Q: How can a small protein hold a surface that mixes greasy side chains with backbone groups needing hydrogen bonds? The target is an alpha/beta fold hydrolase from Streptomyces rimosus.

Target sequence: MTAAHDIEDIRVVAPDGVEIAVRDHGGNGPALLLLHGAGRNLVDWELVGPLLAEGHRVVAMDLRGHGKSGGGDEPWTFEGAVADVGAVLEELGIAGAVVVGHSLGGMVAACCLEGLDGTLGAVNLDGHGMGRAEQYVGLDRGYVERRLGEVW

Starting minibinder: SFKEKVKKKMKKMEKKLLEMAKGGKKKLKIKFPKYGVTAYVVPKDPAEALSAPVTVMAWALLKKKKKGDDDDLDDLDDFDFDFDDDFDDDFDDD

The two are predicted to dock like this:
Amino acid sequence: MTAAHDIEDIRVVAPDGVEIAVRDHGGNGPALLLLHGAGRNLVDWELVGPLLAEGHRVVAMDLRGHGKSGGGDEPWTFEGAVADVGAVLEELGIAGAVVVGHSLGGMVAACCLEGLDGTLGAVNLDGHGMGRAEQYVGLDRGYVERRLGEVW
Amino acid sequence: SFKEKVKKKMKKMEKKLLEMAKGGKKKLKIKFPKYGVTAYVVPKDPAEALSAPVTVMAWALLKKKKKGDDDDLDDLDDFDFDFDDDFDDDFDDD
């Protein structure tokens, strides 16, 4: 199993200049982009990433304001998070991916369906709503923290 | 090893899900009651998105491992599917 030995940490500059930390688990096949939940980081995927990489191209990232990514200032928005996903996919040369997210990350994944052309699908793990992206318009970090019970 | 047991279960689940998707289903609601996990899979391309249910199973196993190891993984075959092309979002109000 060589995918775990090929893990690579990368930094991607988002359109607004925020640096996004990325962990590339490698792999071949349909691409998966993995998003952690509020207050978490890309390490949450360390057990599952190598398993998925045996049949997929697997990439995990730290949402802005989390982990080793920048961008904790203001304001956190779903639109900004979607743009970050787009920047990561573009930098890695990934034309299309299924976006997989837990909790907050699942809500971002749902937003990618409408907001990011390279999204082939969304997997929403315990996020609120399945949603069309418009259901998250105008929601801010404070609302999300209250709803999820997580502070970041 | 635990990881190899997980891989076998993931492969088995993926096979089941791909077979069900041949019936033209476009959206999945997957519940893992024992792990307290609900996942929604919404593909733009059903063939592409259905490989992602493997992620759901692996994440559910990660949740179980966090609470304690269990060599018997047969419970992973006990999950509920709800195929719905039109289901609305489950957006809880305050």
């Amino acid at each position: 199993m060589t995918a775990a030995h090929d893990i690579e940490d990368i930094r991607v500059v988002a359109p607004d200049g925020v640096e996004i930390a990325v962990r590339d688990h490698g792999g071949n096949g349909p691409a998966l982009l993995l998003l952690h939940g509020a207050g978490r980081n890309l390490v949450d995927w360390e057990l599952v990433g190598p398993l998925l990489a045996e049949g997929h191209r697997v990439v995990a990232m730290d949402l802005r304001g989390h982990g080793k990514s920048g961008g904790g200032d203001e304001p956190w928005t779903f639109e900004g998070a979607v743009a970050d996903v787009g920047a990561v996919l573009e930098e890695l040369g990934i034309a299309g991916a299924v976006v997989v997210g837990h909790s907050l990350g699942g809500m971002v994944a749902a937003c990618c369906l409408e907001g990011l052309d390279g999204t082939l699908g969304a997997v929403n793990l315990d996020g609120h709503g399945m949603g069309r992206a418009e259901q998250y318009v105008g929601l801010d970090r404070g609302y999300v923290e209250r709803r999820l019970g997580e502070v970041w | 090893s635990f990881k190899e047991k997980v891989k076998k279960k993931m492969k088995k689940m993926e096979k089941k899900l791909l077979e069900m998707a041949k019936g033209g289903k476009k959206k999945l609601k997957i519940k893992f009651p024992k792990y307290g996990v609900t996942a929604y899979v919404v593909p733009k391309d059903p063939a592409e998105a259905l490989s992602a249910p493997v992620t759901v199973m692996a994440w559910a196993l990660l949740k179980k491992k966090k609470k304690g190891d269990d060599d018997d993984l047969d419970d992973l075959d006990d999950f509920d599917f709800d195929f719905d092309d039109d289901f609305d979002d489950d957006f809880d109000d305050d």

A: It has to cover the nonpolar patches without stranding polar groups. Here the binder's second strand pairs with the target's backbone, its second helix covers a hydrophobic face, and its acidic tail lies alongside. Every structure and binding outcome here is a prediction, not a measurement.

Q: The first trial replaces binder residues T38->I/Y40->W/T55->V. Is it correct that this outperforms the starting design?

A: Incorrect; it is predicted to underperform. Originally, strand residues T38 and Y40 hydrogen-bond to target D126 and N124, while helix residue T55 rests against target L52 and V100. The variant has no reliable placement, so no single replacement can be blamed.

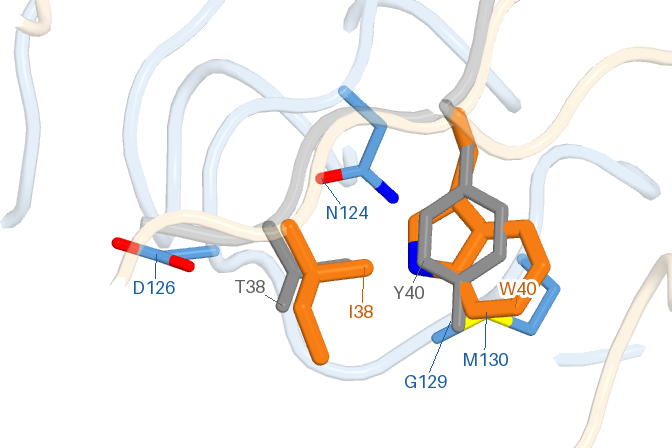
Y40->W and T38->I near target N124, D126 and M130, with old side chains gray, new ones orange and target residues blue. Only one of the repeated predictions is pictured each time, with dashes for its possible hydrogen bonds; the text follows the consensus of the predictions, so the two can differ.

Q: If the running best acquires V42->L/F91->W/D94->E, which way would binding move?

A: Probably nowhere; the prediction stays about flat. On the strand, L42 trades target M130 for A110, A122 and G131. In the tail, W91 spreads beyond target Y136 to H128, Q135 and L148, but E94 loses the salt bridge to target R147. Gains and losses may cancel, and the starting design stays.

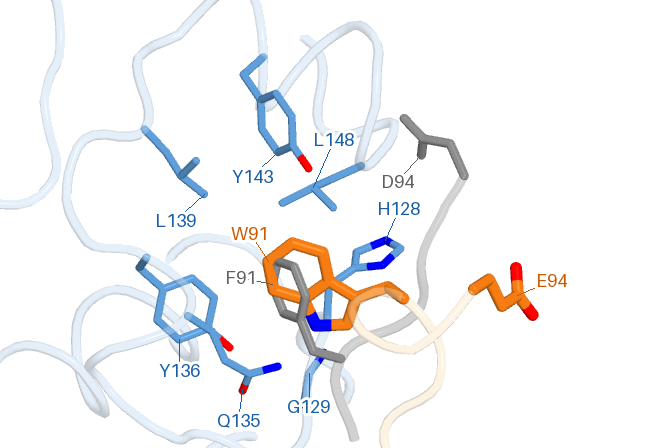
F91->W and D94->E, with target H128, Q135, Y136 and L148.

Q: Should M10->R/Y40->K/T55->V be considered a downgrade?

A: No, it is a large predicted upgrade and becomes the running best. K40 keeps tyrosine's backbone pairing with target N124 and its contact with M130, and adds hydrogen bonds to the backbone of target G127 and G129. Lysine suits such a spot, with a greasy stem and a tip that donates to carbonyls. V55 meets target L52 and V100 without threonine's hydroxyl, while R10, in the first helix, lets go of target L51. The credit cannot be divided.

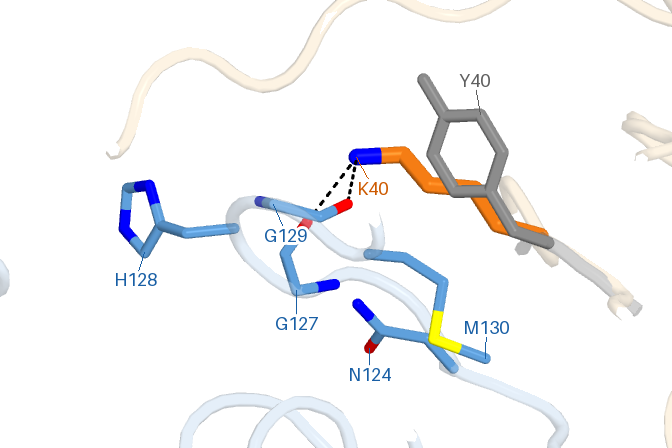
Y40->K beside target N124, G127, G129 and M130.

Q: True or false: E48->R/L62->K/F87->V would outperform the running best.

A: False, it is expected to underperform and is dropped. The binder shifts, and the replaced residues lose their partners: target L120 for helix position 48, L47 and V48 for helix position 62, and M130 for tail position 87. Putting a charge where leucine covers nonpolar side chains is one plausible cost.

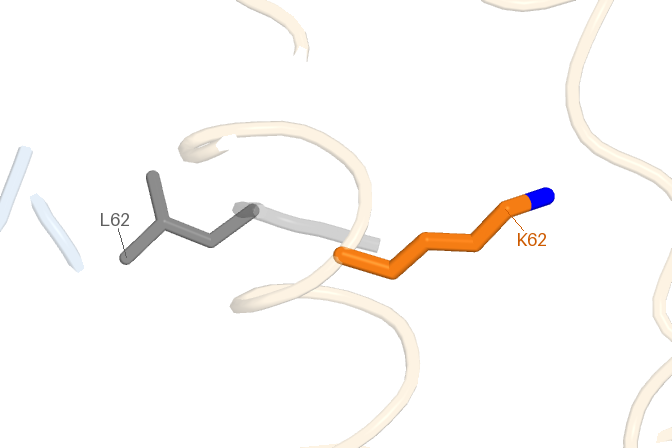
L62->K, with the old binder laid onto the new pose and no target residue close enough to draw.

Q: If K7->R/D69->E were adopted, would it be worth keeping?

A: Yes, predicted binding improves, and it is carried forward. Neither position 7, in the first helix, nor loop position 69 holds the target steadily before or after. Binder A58 gains contact with target V48 and L51, but the contacts do not explain how these mild replacements help.

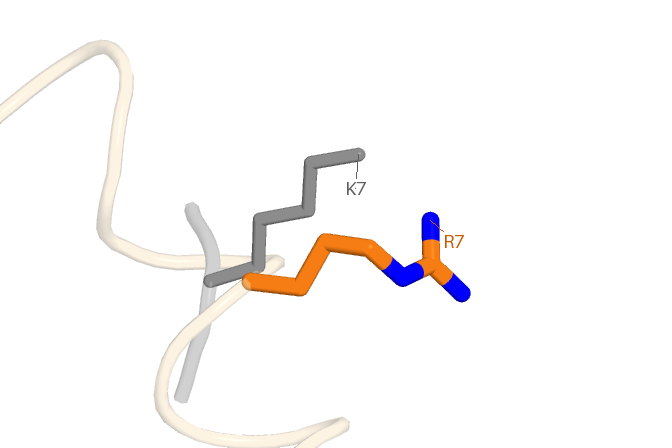
K7->R, with no target residue close enough to draw.

Q: Is it correct to say that F32->L/E48->Q/V54->S outperforms the running best?

A: Incorrect; it underperforms in the prediction and is set aside. Position 32, on the first strand, stays off the target, and Q48 lies against target L120 as glutamate does. Valine at helix position 54 leans on target H56, whereas S54 only grazes it, so a smaller, polar side chain may cover that spot poorly.

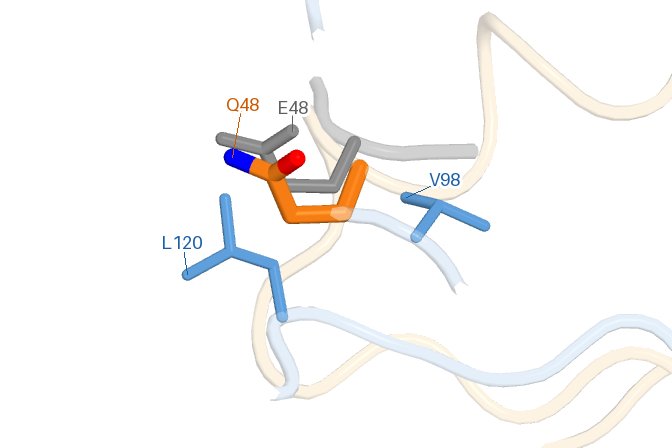
E48->Q near target V98 and L120.

Q: Suppose the running best acquires K40->Q/K44->Q/D89->M. Where would binding go?

A: Sharply downward, the prediction says, so these are dropped. Q40 keeps the strand pairing but loses lysine's bonds to target G127 and G129, perhaps because it is shorter and uncharged. In the loop after the strand, Q44 bonds to the backbone of target L113 instead of T119. Tail residue M89 gives up aspartate's contacts with target G129 and Q135, and the pose shifts.

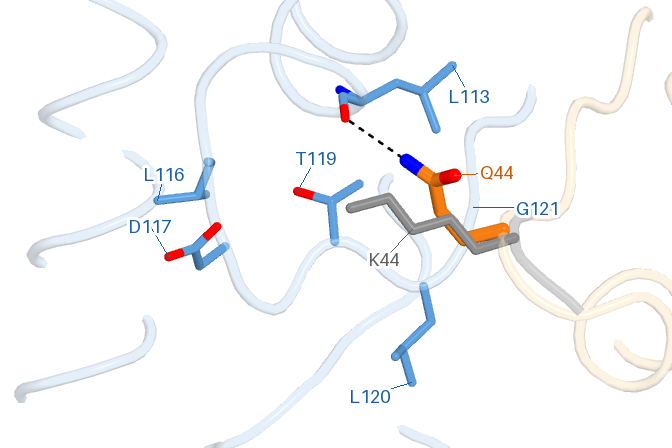
K44->Q beside target L113, T119 and L120.

Q: Would G36->S/E48->W/K63->M count as a downgrade?

A: Yes, a large predicted downgrade, and it is not kept. Strand position 36 skims target D126 either way, and helix position 63 loses its faint contact with the same residue. W48 adds target V98 and a hydrogen bond to L120's backbone, while binder K44 loses target T119. Tryptophan's bulk may disturb its neighbours, though the contacts give no clear cause.

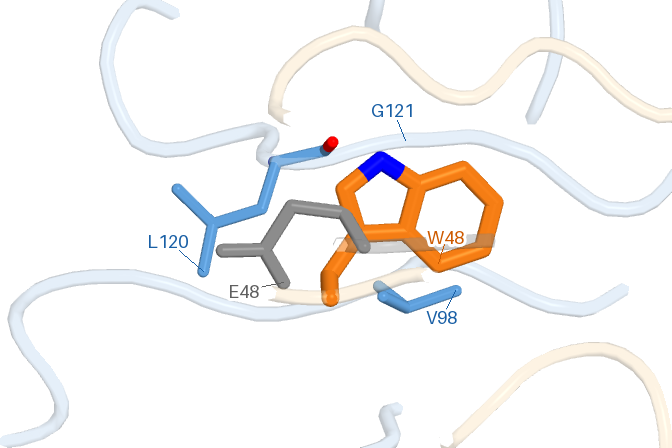
E48->W beside target V98, L120 and G121.

Q: True or false: K3->P/P33->E would beat the running best.

A: False, it is predicted to do far worse and is discarded. In the first helix, P3 still touches target E54 but loses K3's backbone hydrogen bond to it, consistent with proline lacking an amide hydrogen. Loop position 33 makes no lasting contact, though removing its proline may loosen the fold. The pose moves, and binder K40 loses target G127 and G129.

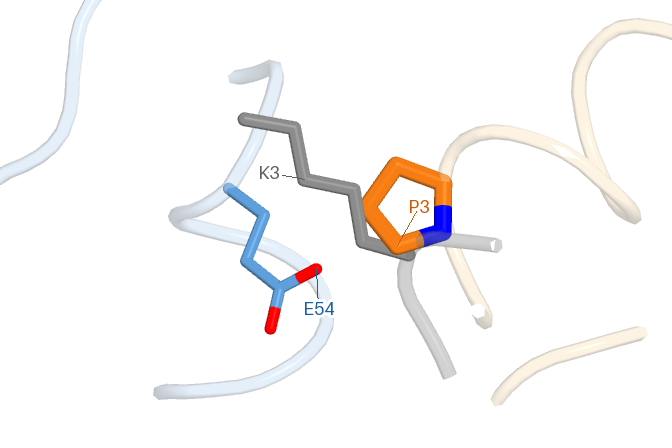
K3->P next to target E54.

Q: Would V41->I/K44->R/K65->L be worth keeping?

A: No, predicted binding declines. R44 adds hydrogen bonds to the backbone of target L113 and L116. However, strand residue I41 only brushes target V123, where valine sits snugly, and helix residue L65 loses lysine's contact with target L47. Those losses may outweigh whatever arginine offers.

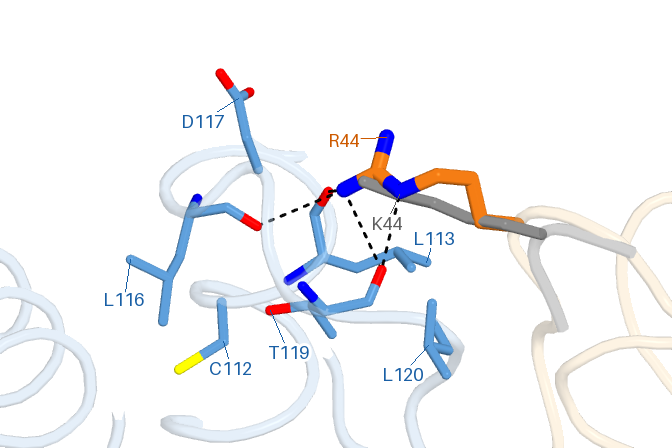
K44->R near target L113, L116, T119 and L120.

Q: Is it correct that F2->W/A39->L/F87->I outperforms the running best?

A: Incorrect; it is predicted to fall far short and is dropped. Beforehand, F2 in the first helix touches target L51, tail residue F87 touches M130, and strand residue A39 lies lightly against target V123 through L125. Leucine might crowd the paired strands, but with no trustworthy pose for the variant, that is conjecture.

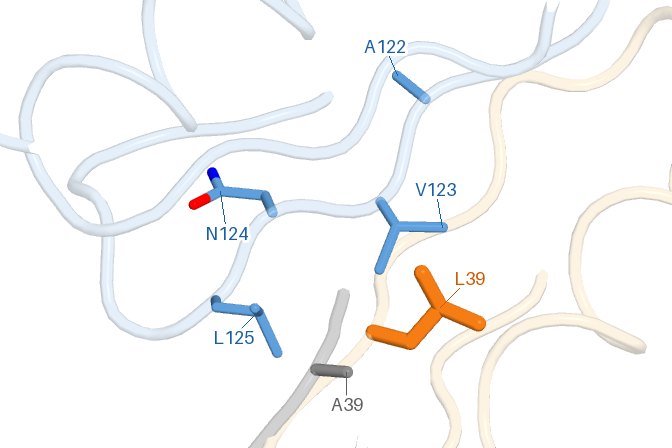
A39->L, with the variant laid onto the earlier design's pose near target V123, N124 and L125.

Q: With K44->R/E48->V/F91->L, which direction would binding move?

A: Upward, by the prediction, and this becomes the running best. R44 trades target T119 for L113, keeps L120, and forms a salt bridge with target E114. V48 covers target V98 as well as L120, putting a compact nonpolar group on a nonpolar patch. The gain comes despite L91 losing phenylalanine's contacts around target H128 and Y136. Since K44->R also appears in a losing trial, its benefit may depend on its company.

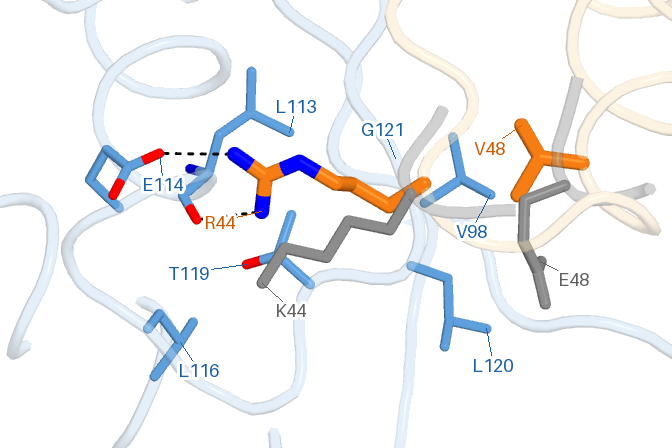
K44->R and E48->V beside target V98, L113, E114 and L120.

Q: Should we regard D89->E/D92->Y/D93->R as a downgrade?

A: Yes, a steep predicted downgrade, so it is left behind. In the running best, tail residues D89 and D90 form salt bridges with target R132 and hydrogen bonds with Q135. All of these disappear, although E89 keeps its charge. Y92 merely grazes target Q135, and R93 finds no partner. Aspartate's shorter reach may matter, as may the tail's overall negative charge.

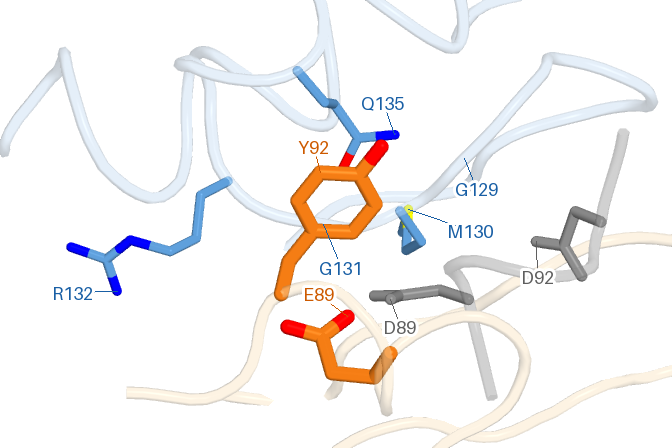
D89->E and D92->Y near target M130, R132 and Q135.

Q: True or false: A39->G/V41->S/L62->F would outperform the running best.

A: False, it is expected to be far weaker and is not adopted. No dependable pose emerges. Glycine and serine generally support a strand less well than the residues they replace, and V41 is the binder's contact with target V123. Phenylalanine may also fit poorly where L62 meets target L47 and V48.

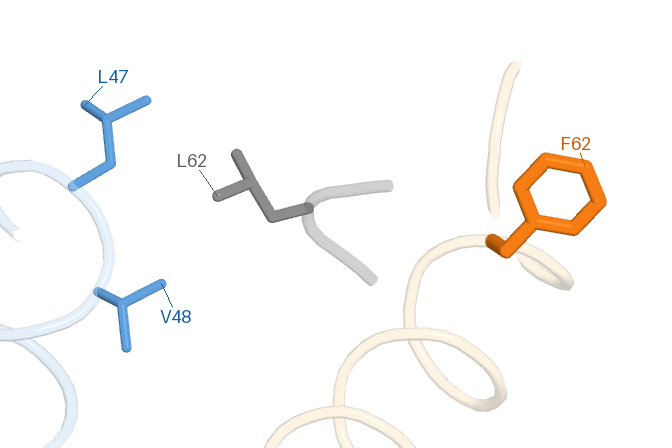
L62->F, with the variant laid onto the earlier design's pose near target L47 and V48.

Q: If A39->T/P43->V/D93->L were adopted, should it stay?

A: No, predicted binding declines steeply. On the strand, T39 makes fuller contact with target L125, and position 43 still only skims target L120. Tail position 93 has no steady partner either way, yet binder D89 and D90 lose their side-chain bonds to target Q135. Removing a nearby charge may unsettle the tail, but the contacts hardly explain so large a drop.

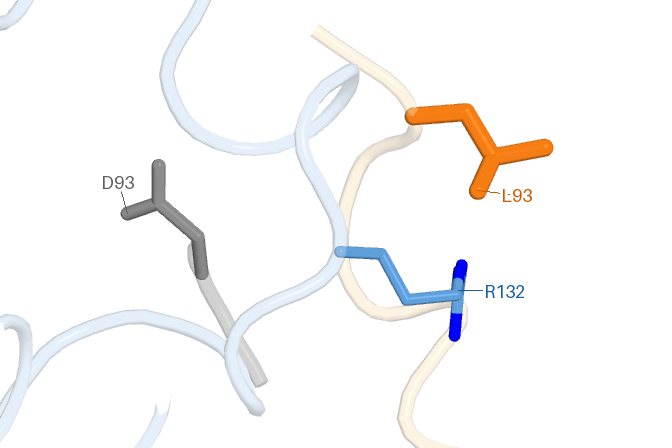
D93->L near target R132, with the old binder laid onto the new pose.

Q: Is it correct to say that V55->I/D89->A outperforms the running best?

A: Incorrect; it is predicted to underperform by a wide margin. I55 keeps target L32 and V100 and trades L52 for V123 and L125. A89 loses aspartate's hold on target M130, R132 and Q135, and binder D90 lets go too. Losing that polar anchor seems the likelier cause, though neither replacement is tested alone.

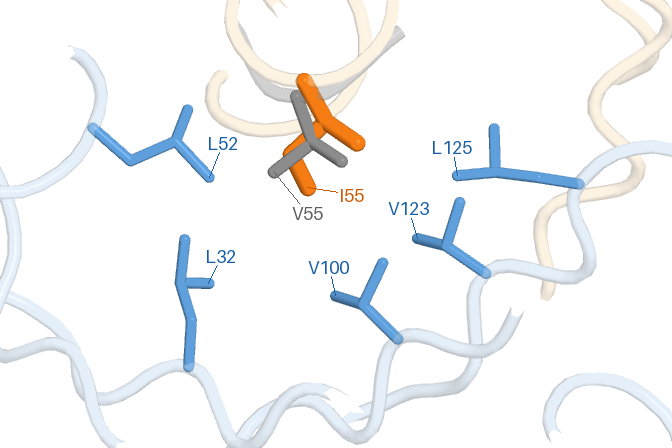
V55->I among target L32, L52, V100, V123 and L125.

Q: Which design is best overall?

A: The one carrying K7->R/M10->R/Y40->K/K44->R/E48->V/T55->V/D69->E/F91->L. It is predicted to bind far better than the start, with a confidently modelled interface.

Final sequence: SFKEKVRKKRKKMEKKLLEMAKGGKKKLKIKFPKYGVTAKVVPRDPAVALSAPVVVMAWALLKKKKKGEDDDLDDLDDFDFDFDDDFDDDLDDD

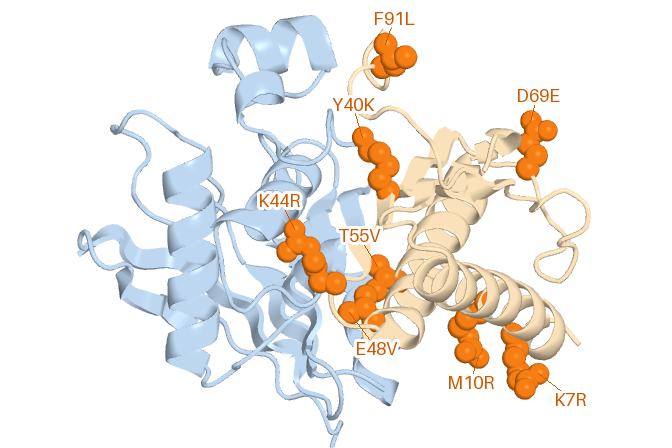
The whole final complex, with the target pale blue, the binder pale orange and side chains that differ from the start as orange spheres.

Q: What does this target want from a binder?

A: The predictions favor a strand and loop, binder positions 38 to 45, paired with the target's backbone from L120 to D126. They favor lysine at 40 to reach the backbone of target G127 and G129, valine at 41 against V123, and arginine at 44 near E114.

On the helix, they favor compact nonpolar residues: valine at 48 for target V98 and L120, at 54 for H56, and at 55 for L32, L52 and V100, plus leucine at 62 for L47 and V48. Binder W59, never varied, covers target W45, H102 and L125. In the tail, they favor F87 on target M130 and aspartates at 89 and 90 facing R132 and Q135.

Because replacements come in groups, the warnings are tentative. The predictions disfavor replacing A39 or D89, stripping acidic residues from the tail's 89 to 93 stretch, and putting bulk or positive charge at 48 or 62.